# Side-chain swaps in an antibody Fv modelled against a helix-turn-helix protein

The starting design is an antibody Fv that sits across helical, strand and loop residues of a helix-turn-helix domain-containing protein from Actinomycetes.

Target sequence: MNSERLSGLGLEPVLTTSELAEYLGVHVQAIYDLRTDGRGPAGMRVGREIRYRVSDVIRWLDGIHESQAVPAFGGEA

Starting design: VH: QVQLQQPGAEVVKPGASVRLSCKASGYTFIRHKMNWVKQRPGQGLEWIGNIFTRFNRVNHNEKFKSKATLTADTSSSTAYMQLSSLTSDDSAVYYCAREDTDYAELDYWGQGTTLTVSS VL: DVQMTQSPASLSVSVGETVTITCRASENISIMLAWYQQKQGKSPQLLVYAASNLEAGVPSRFSGSGSGTQYSLKINSLQSEDFGSYYCQHTYNYPYTFGSGTKLEIK

Predicted complex (target, then binder):
């Protein structure tokens, strides 16, 4: 099922951990390191699986701009 | 039901190439990486590589980079591994296995193809 | 590359005993470790994922544990159907290296 079909149902596309990792050019381990540190995009548990809303990924990306002089991945204390 | 169907056996001559197939069903093929694993008779498991079927993105164990070519046909939900310049060292059982999307464990395995390289 | 040191290479044990198989990674693999069972003549089957999570349908006498570089698979009250070979595998980074295996034989 592609994003056009999901939009027709009013549903936002979601990514798997491996799809998110591929988009970012990293291995899935990097996604889990971010989650462990509490600095990754918001995830959803569906049974044993983890899914990411595209909107949550976009929001997270907007918050981690490298030009900031704060800690990486959202700059929290 | 997730199934990975592989031919049971292939017999080929030294120096030839062979293309092994792995037909997937029971899940969304393009959402998972497919892995290939080698097992020589009486020996352990060796990871060959994987392919992210949607993106045709391949990762190899460096040992197999020149030996194995991984491809996928999304229209038939079939993964392929071509082994080139075959020698007796290539005689083994070759498994395809689906990669889980979160921790990358191999959650479903084909029954394996026994490759015999013989003159 | 991460090296996986699996021990013991083989065990000969009786039904009802408790066994422990270990895997040591050459570097921290952050629980990204799976255990597989391979019965003679069959393909491997997943037992444990992410170090300690039991795959659906696997008997509760199996358990996985560990973190960092040290991981274990424990089989309580061994049954006759448990003999075969056991492999660990890390998936922390490429290549996804397997341990050398443990052959579990019924005495």
């Amino acid at each position: 099922m592609n994003s056009e079909r999901l939009s027709g149902l009013g549903l936002e596309p979601v990514l798997t951990t491996s799809e998110l990792a591929e988009y970012l050019g990293v291995h899935v381990q990097a996604i889990y390191d971010l989650r462990t540190d509490g600095r990754g995009p918001a995830g959803m548990r569906v049974g044993r699986e983890i899914r990411y809303r595209v909107s949550d990924v976009i929001r997270w990306l907007d918050g981690i701009h490298e030009s900031q002089a704060v800690p990486a991945f959202g700059g929290e204390a | 039901q997730v199934q990975l169907q592989q031919p049971g056996a292939e017999v080929v001559k030294p120096g030839a190439s062979v293309r092994l197939s792995c037909k997937a069903s029971g899940y969304t093929f393009i959402r998972h990486k497919m892995n290939w694993v080698k097992q020589r008779p009486g020996q352990g498991l060796e990871w060959i590589g994987n392919i992210f079927t949607r993106f045709n993105r391949v990762n190899h164990n460096e040992k197999f980079k020149s030996k194995a070519t991984l491809t996928a046909d999304t229209s038939s939900s079939t993964a392929y591994m071509q082994l080139s310049s075959l020698t007796s060292d290539d005689s083994a059982v070759y498994y395809c296995a689906r990669e889980d999307t979160d921790y990358a464990e191999l959650d479903y395995w084909g029954q394996g193809t026994t490759l015999t390289v013989s003159s | 590359d991460v090296q996986m040191t699996q021990s013991p290479a083989s065990l000969s044990v009786s039904v009802g005993e408790t066994v422990t198989i270990t895997c040591r990674a050459s570097e921290n693999i952050s629980i990204m470790l799976a255990w597989y069972q391979q019965k003679q003549g069959k393909s491997p089957q997943l037992l444990v994922y992410a170090a300690s999570n039991l795959e659906a349908g696997v008997p509760s006498r199996f358990s996985g544990s560990g973190s960092g570089t040290q991981y274990s698979l424990k089989i309580n009250s061994l049954q006759s159907e448990d003999f075969g070979s056991y492999y660990c595998q890390h998936t922390y980074n490429y290549p996804y290296t397997f341990g050398s295996g443990t052959k579990l034989e019924i005495k």

Numbering is sequential along each chain. Heavy-chain CDR-H1 and CDR-H2 face the target's Glu19 and Glu22, while CDR-H3 reaches its Thr17, Tyr32 and Ile50. The light chain meets target His27 and Gln29, and acidic residues from both chains pair with target Arg48.

All structures and binding effects described here are computed predictions, not experimental measurements. Each variant is built on, and compared with, the best design so far, called the template.

## 1. Light-chain E55D and Y94T

With light-chain E55D and Y94T together, predicted affinity falls. The shorter Asp55 keeps the salt bridge to target Arg48, but Thr94 loses the packing that tyrosine made against target His27. Heavy-chain Asp102 also loses its contacts with target Tyr32. The missing aromatic ring is a plausible cause, although neither swap is tested alone. The template is unchanged.

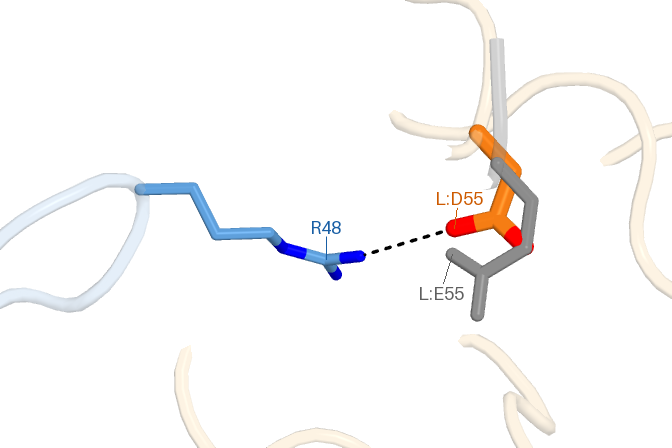
Light-chain E55D beside target Arg48, with the old side chain gray, the new one orange and target residues blue. In every panel, a dashed line is a polar contact in that particular model; the text goes by what most predictions agree on, which may be fewer bonds.

## 2. Heavy-chain D102V and light-chain N93S

Heavy-chain D102V combined with light-chain N93S is predicted to be severely damaging. In the template, Asp102 hydrogen-bonds to target Thr17, Tyr32 and the Ile50 backbone, whereas Asn93 only grazes target His27. The variant cannot be placed reliably, so its contacts are unknown. Valine's side chain cannot form hydrogen bonds, making it the likelier culprit, and the pair is discarded.

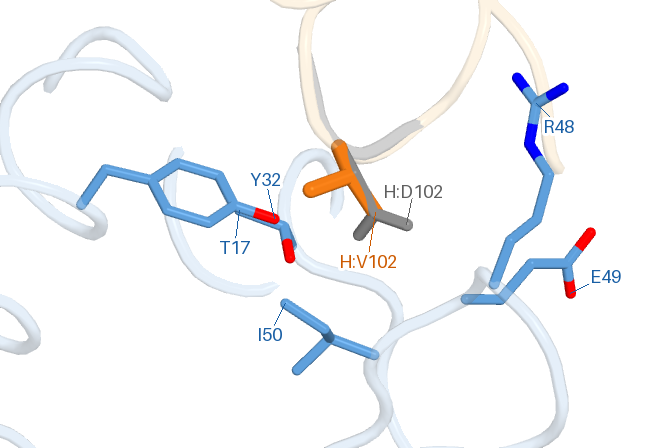
Heavy-chain D102V, laid onto the earlier design's pose, with target Thr17, Tyr32, Arg48, Glu49 and Ile50.

## 3. Heavy-chain T53A

The heavy-chain swap T53A is predicted to stabilize the complex. Neither side chain at this CDR-H2 position makes steady contact with the target, but the neighbouring Arg54 and Phe55 now pack against target Glu19. Light-chain Ile31 gains contact with target Tyr32 as heavy-chain Asp102 loses it. The smaller residue may let the loop settle closer to the target helix. This variant becomes the template.

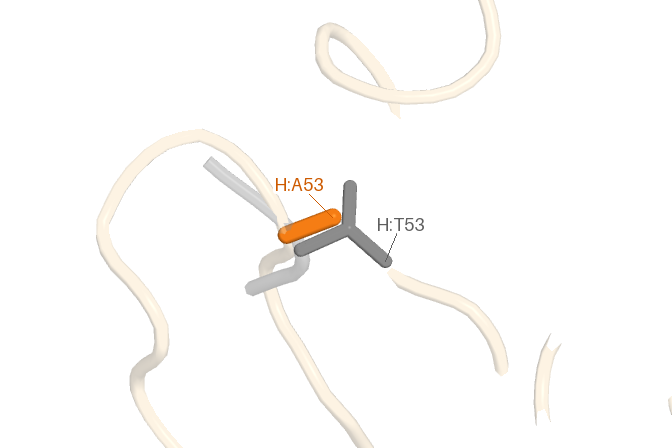
Heavy-chain T53A, with no target residue near enough to be drawn.

## 4. Heavy-chain V58I

Heavy-chain V58I leaves predicted affinity essentially unchanged. Neither valine nor the slightly larger isoleucine engages the target from this CDR-H2 position, and the template keeps Val58.

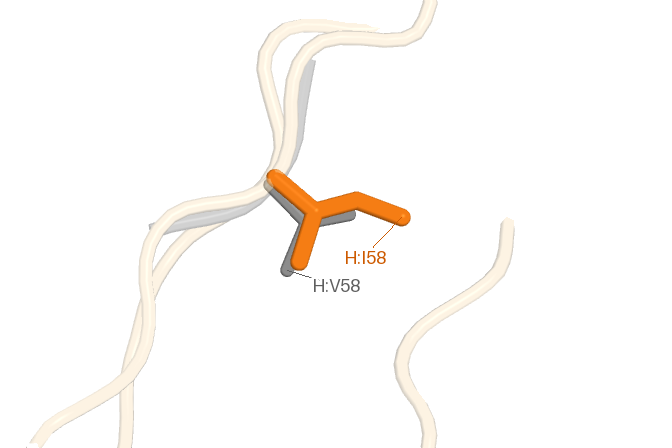
Heavy-chain V58I, with no target residue within drawing range.

## 5. Heavy-chain D102H

For heavy-chain D102H, the predicted effect is strongly negative. Histidine makes new contacts with target Tyr32, Glu49 and the Arg48 backbone, but gives up aspartate's hydrogen bonds to target Thr17 and the Ile50 backbone. Salt bridges gained elsewhere do not compensate. Together with the valine variant, this suggests that the site needs a compact hydrogen-bond acceptor, which broader contact cannot replace. Asp102 stays.

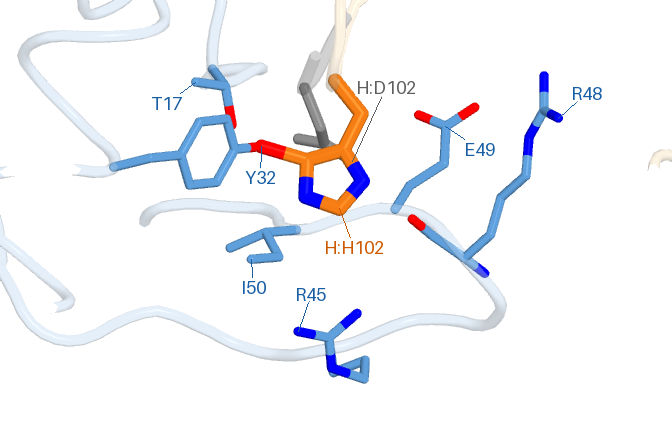
Heavy-chain D102H among target Thr17, Tyr32, Arg45, Arg48, Glu49 and Ile50.

## 6. Heavy-chain F55R

Predicted binding is much weaker with heavy-chain F55R. Phenylalanine lies against target Glu19 and Glu22, while arginine only brushes target Glu22 and Tyr23. Heavy-chain Phe52 and Arg57 lose packing too, although heavy-chain Lys33 gains a salt bridge to Glu22. A positive charge might seem suited to this acidic helix, but a ring covering the glutamates' hydrocarbon portions apparently serves better. The swap is dropped.

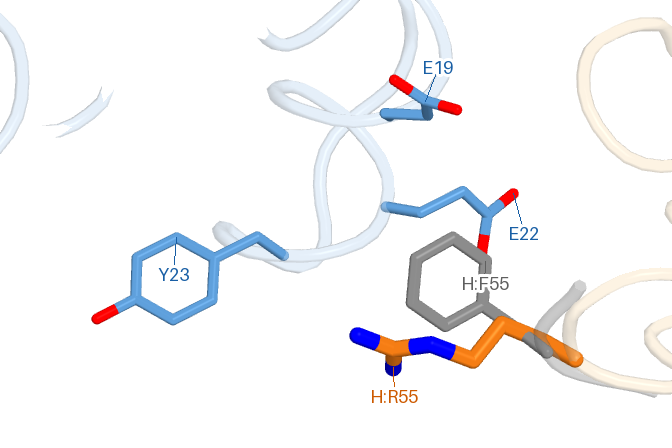
Heavy-chain F55R near target Glu19, Glu22 and Tyr23.

## 7. Heavy-chain H32Y and light-chain M32F

When heavy-chain H32Y accompanies light-chain M32F, predicted affinity rises. In CDR-H1, tyrosine hydrogen-bonds to target Glu49, where histidine had no stable partner. In CDR-L1, methionine packed only against target Gln29, whereas the broad phenylalanine ring also covers target Val28 and Tyr32. Either swap could contribute, and their effects cannot be separated. Both enter the template.

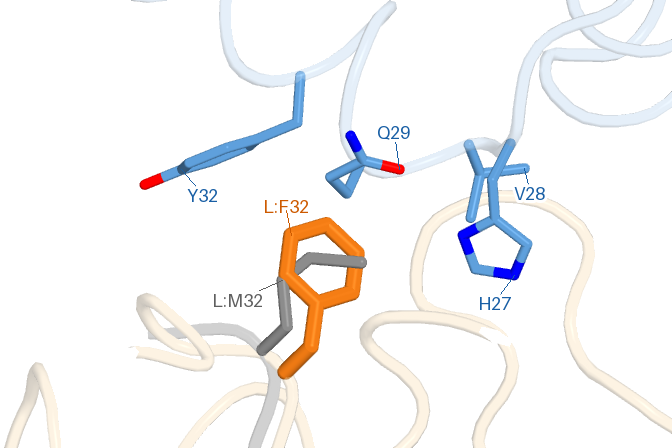
Light-chain M32F with target His27, Val28, Gln29 and Tyr32.

## 8. Heavy-chain V58I

On the updated template, heavy-chain V58I is predicted to be tolerated, with no clear benefit. The position still makes no lasting contact with the target, and valine is again retained.

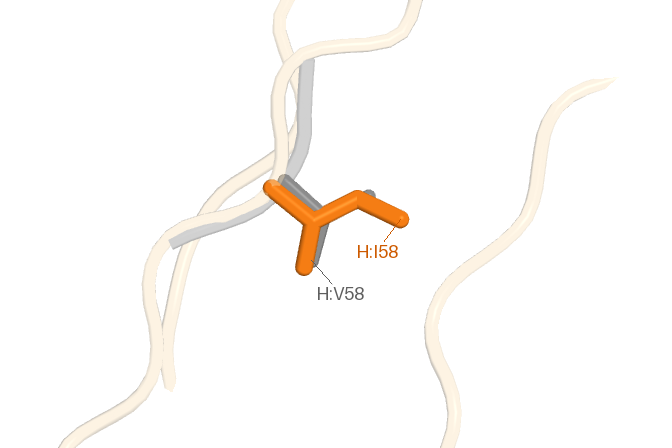
Heavy-chain V58I, with no target residue close enough to appear.

## 9. Light-chain N93K

The predicted effect of light-chain N93K is neutral. Like asparagine, lysine sits in CDR-L3 at the fringe of target His27. Light-chain Thr91 gains a backbone hydrogen bond to that histidine, without evident advantage, so the swap is not carried forward.

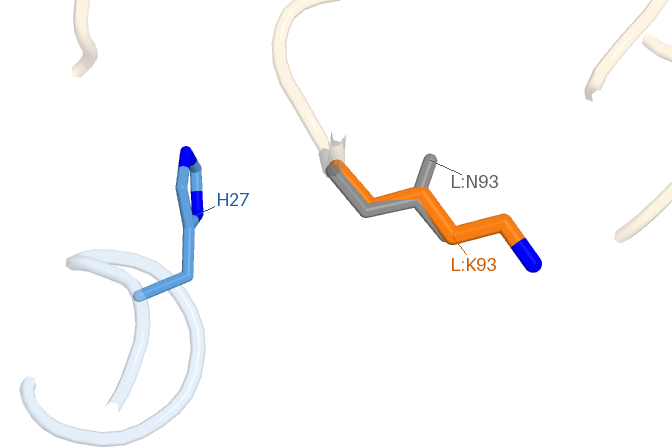
Light-chain N93K next to target His27.

## 10. Heavy-chain R54L

With heavy-chain R54L, predicted binding is about as strong as before. In the current template, Arg54 both packs against target Glu19 and forms a salt bridge with it; leucine keeps only the packing. The charge therefore seems dispensable, perhaps because heavy-chain Arg31 also pairs with Glu19. The template keeps arginine.

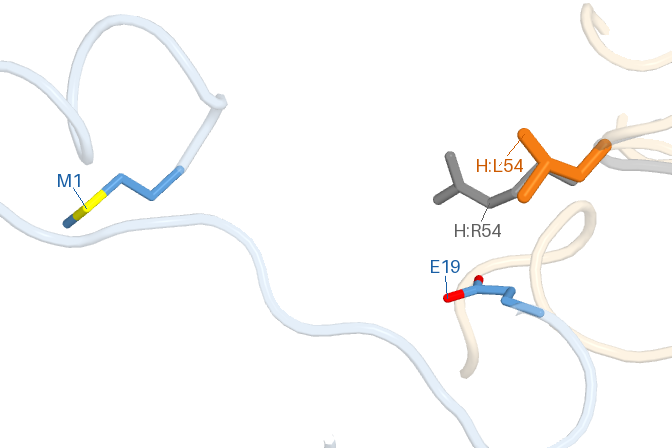
Heavy-chain R54L with target Met1 and Glu19.

## 11. Light-chain Y49P

Light-chain Y49P is predicted to be tolerated. The framework tyrosine's packing against target Arg48 disappears, as does the salt bridge from heavy-chain Glu105 to that arginine. The contacts do not explain why these losses cost so little. Proline is not adopted.

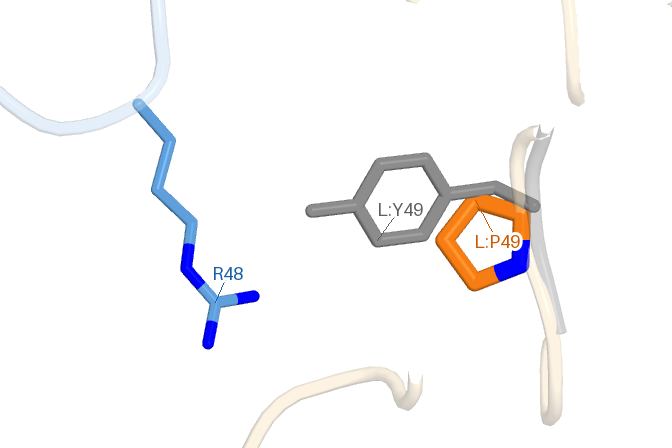
Light-chain Y49P beside target Arg48.

## 12. Heavy-chain R54K

Predicted affinity holds steady with heavy-chain R54K. Lysine preserves both the packing and the salt bridge with target Glu19. Since leucine fares similarly, the position appears to accept various side chains able to lie against the glutamate. The template remains as it is.

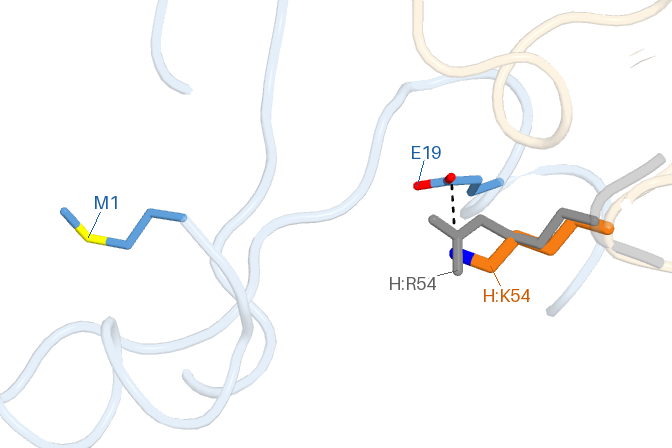
Heavy-chain R54K with target Met1 and Glu19.

## 13. Heavy-chain D100G

Heavy-chain D100G is predicted to be advantageous. This CDR-H3 aspartate paired with target Arg48 in the starting design, but in the current template it lies near the like charge of target Glu49. Glycine makes no steady contact, and heavy-chain Asp107 gains a salt bridge to Arg48. Relief of repulsion is a likely explanation, possibly helped by a more flexible loop. The swap joins the template.

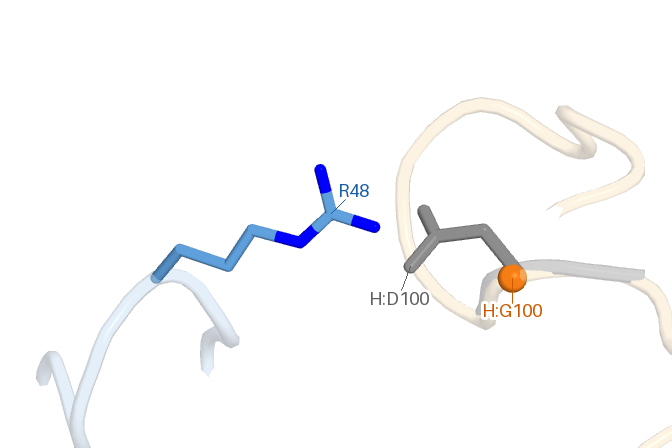
Heavy-chain D100G near target Arg48.

## 14. Heavy-chain R57Y

The heavy-chain swap R57Y is predicted to destabilize the complex. Tyrosine still packs against target Glu22 but cannot reproduce arginine's salt bridge. Heavy-chain Lys33 pairs with Glu22 instead, apparently without making up the loss. Charge seems to matter here more than at heavy-chain position 54, and Arg57 is kept.

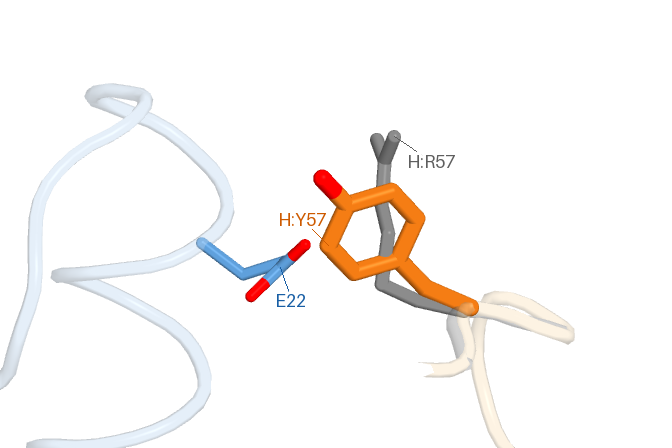
Heavy-chain R57Y against target Glu22.

## 15. Heavy-chain R57G and light-chain Y96I

Pairing heavy-chain R57G with light-chain Y96I makes predicted binding weaker. Glycine surrenders the salt bridge and nearly all contact with target Glu22, which again pairs with heavy-chain Lys33. Isoleucine loses tyrosine's hydrogen bond and packing with target His27, and the backbone hydrogen bond from light-chain Tyr92 to His27 also goes. Both sites may contribute, and neither swap is kept.

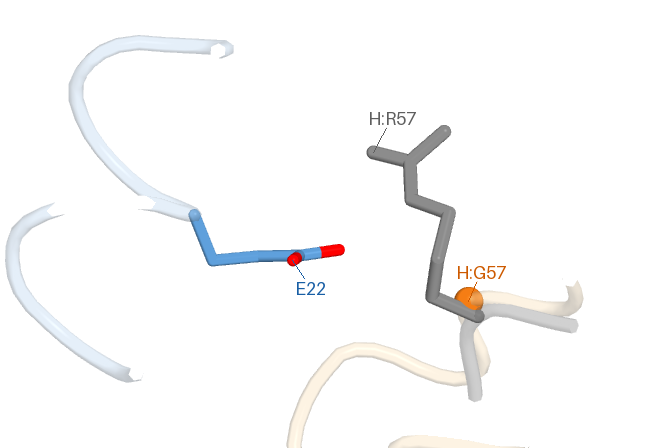
Heavy-chain R57G beside target Glu22.

## The resulting design and the target's preferences

The best design is variant 13, which carries heavy-chain H32Y, T53A and D100G with light-chain M32F. Its predicted binding is much stronger than that of the starting design, and its interface is modelled with confidence.

Final design: VH: QVQLQQPGAEVVKPGASVRLSCKASGYTFIRYKMNWVKQRPGQGLEWIGNIFARFNRVNHNEKFKSKATLTADTSSSTAYMQLSSLTSDDSAVYYCAREGTDYAELDYWGQGTTLTVSS VL: DVQMTQSPASLSVSVGETVTITCRASENISIFLAWYQQKQGKSPQLLVYAASNLEAGVPSRFSGSGSGTQYSLKINSLQSEDFGSYYCQHTYNYPYTFGSGTKLEIK

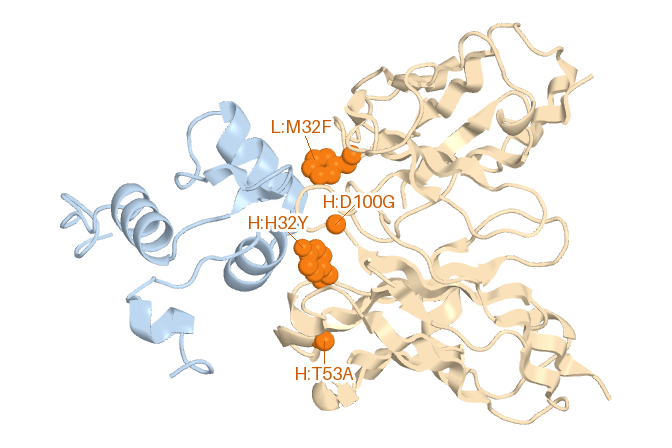
The whole final complex, with the target pale blue, the binder pale orange and side chains that differ from the start as orange spheres.

The predictions favor, above all, aspartate at heavy-chain 102 to hydrogen-bond with target Thr17 and the Ile50 backbone, and an aromatic ring at heavy-chain 55 over target Glu19 and Glu22. They also favor arginine at heavy-chain 57 to pair with Glu22, and a small residue at heavy-chain 53. Near target Glu49, glycine is preferred to aspartate at heavy-chain 100.

On the evidence of paired swaps only, the predictions support tyrosine at heavy-chain 32 facing target Glu49, phenylalanine at light-chain 32 over target Val28, Gln29 and Tyr32, and tyrosines at light-chain 94 and 96 against target His27. Heavy-chain 54 and 58 and light-chain 49 and 93 tolerate the alternatives tried.

The changes to avoid are those that remove the hydrogen bonds of heavy-chain Asp102, trade the ring of heavy-chain Phe55 for a charge, neutralize heavy-chain Arg57, or crowd target Glu49 with another acid.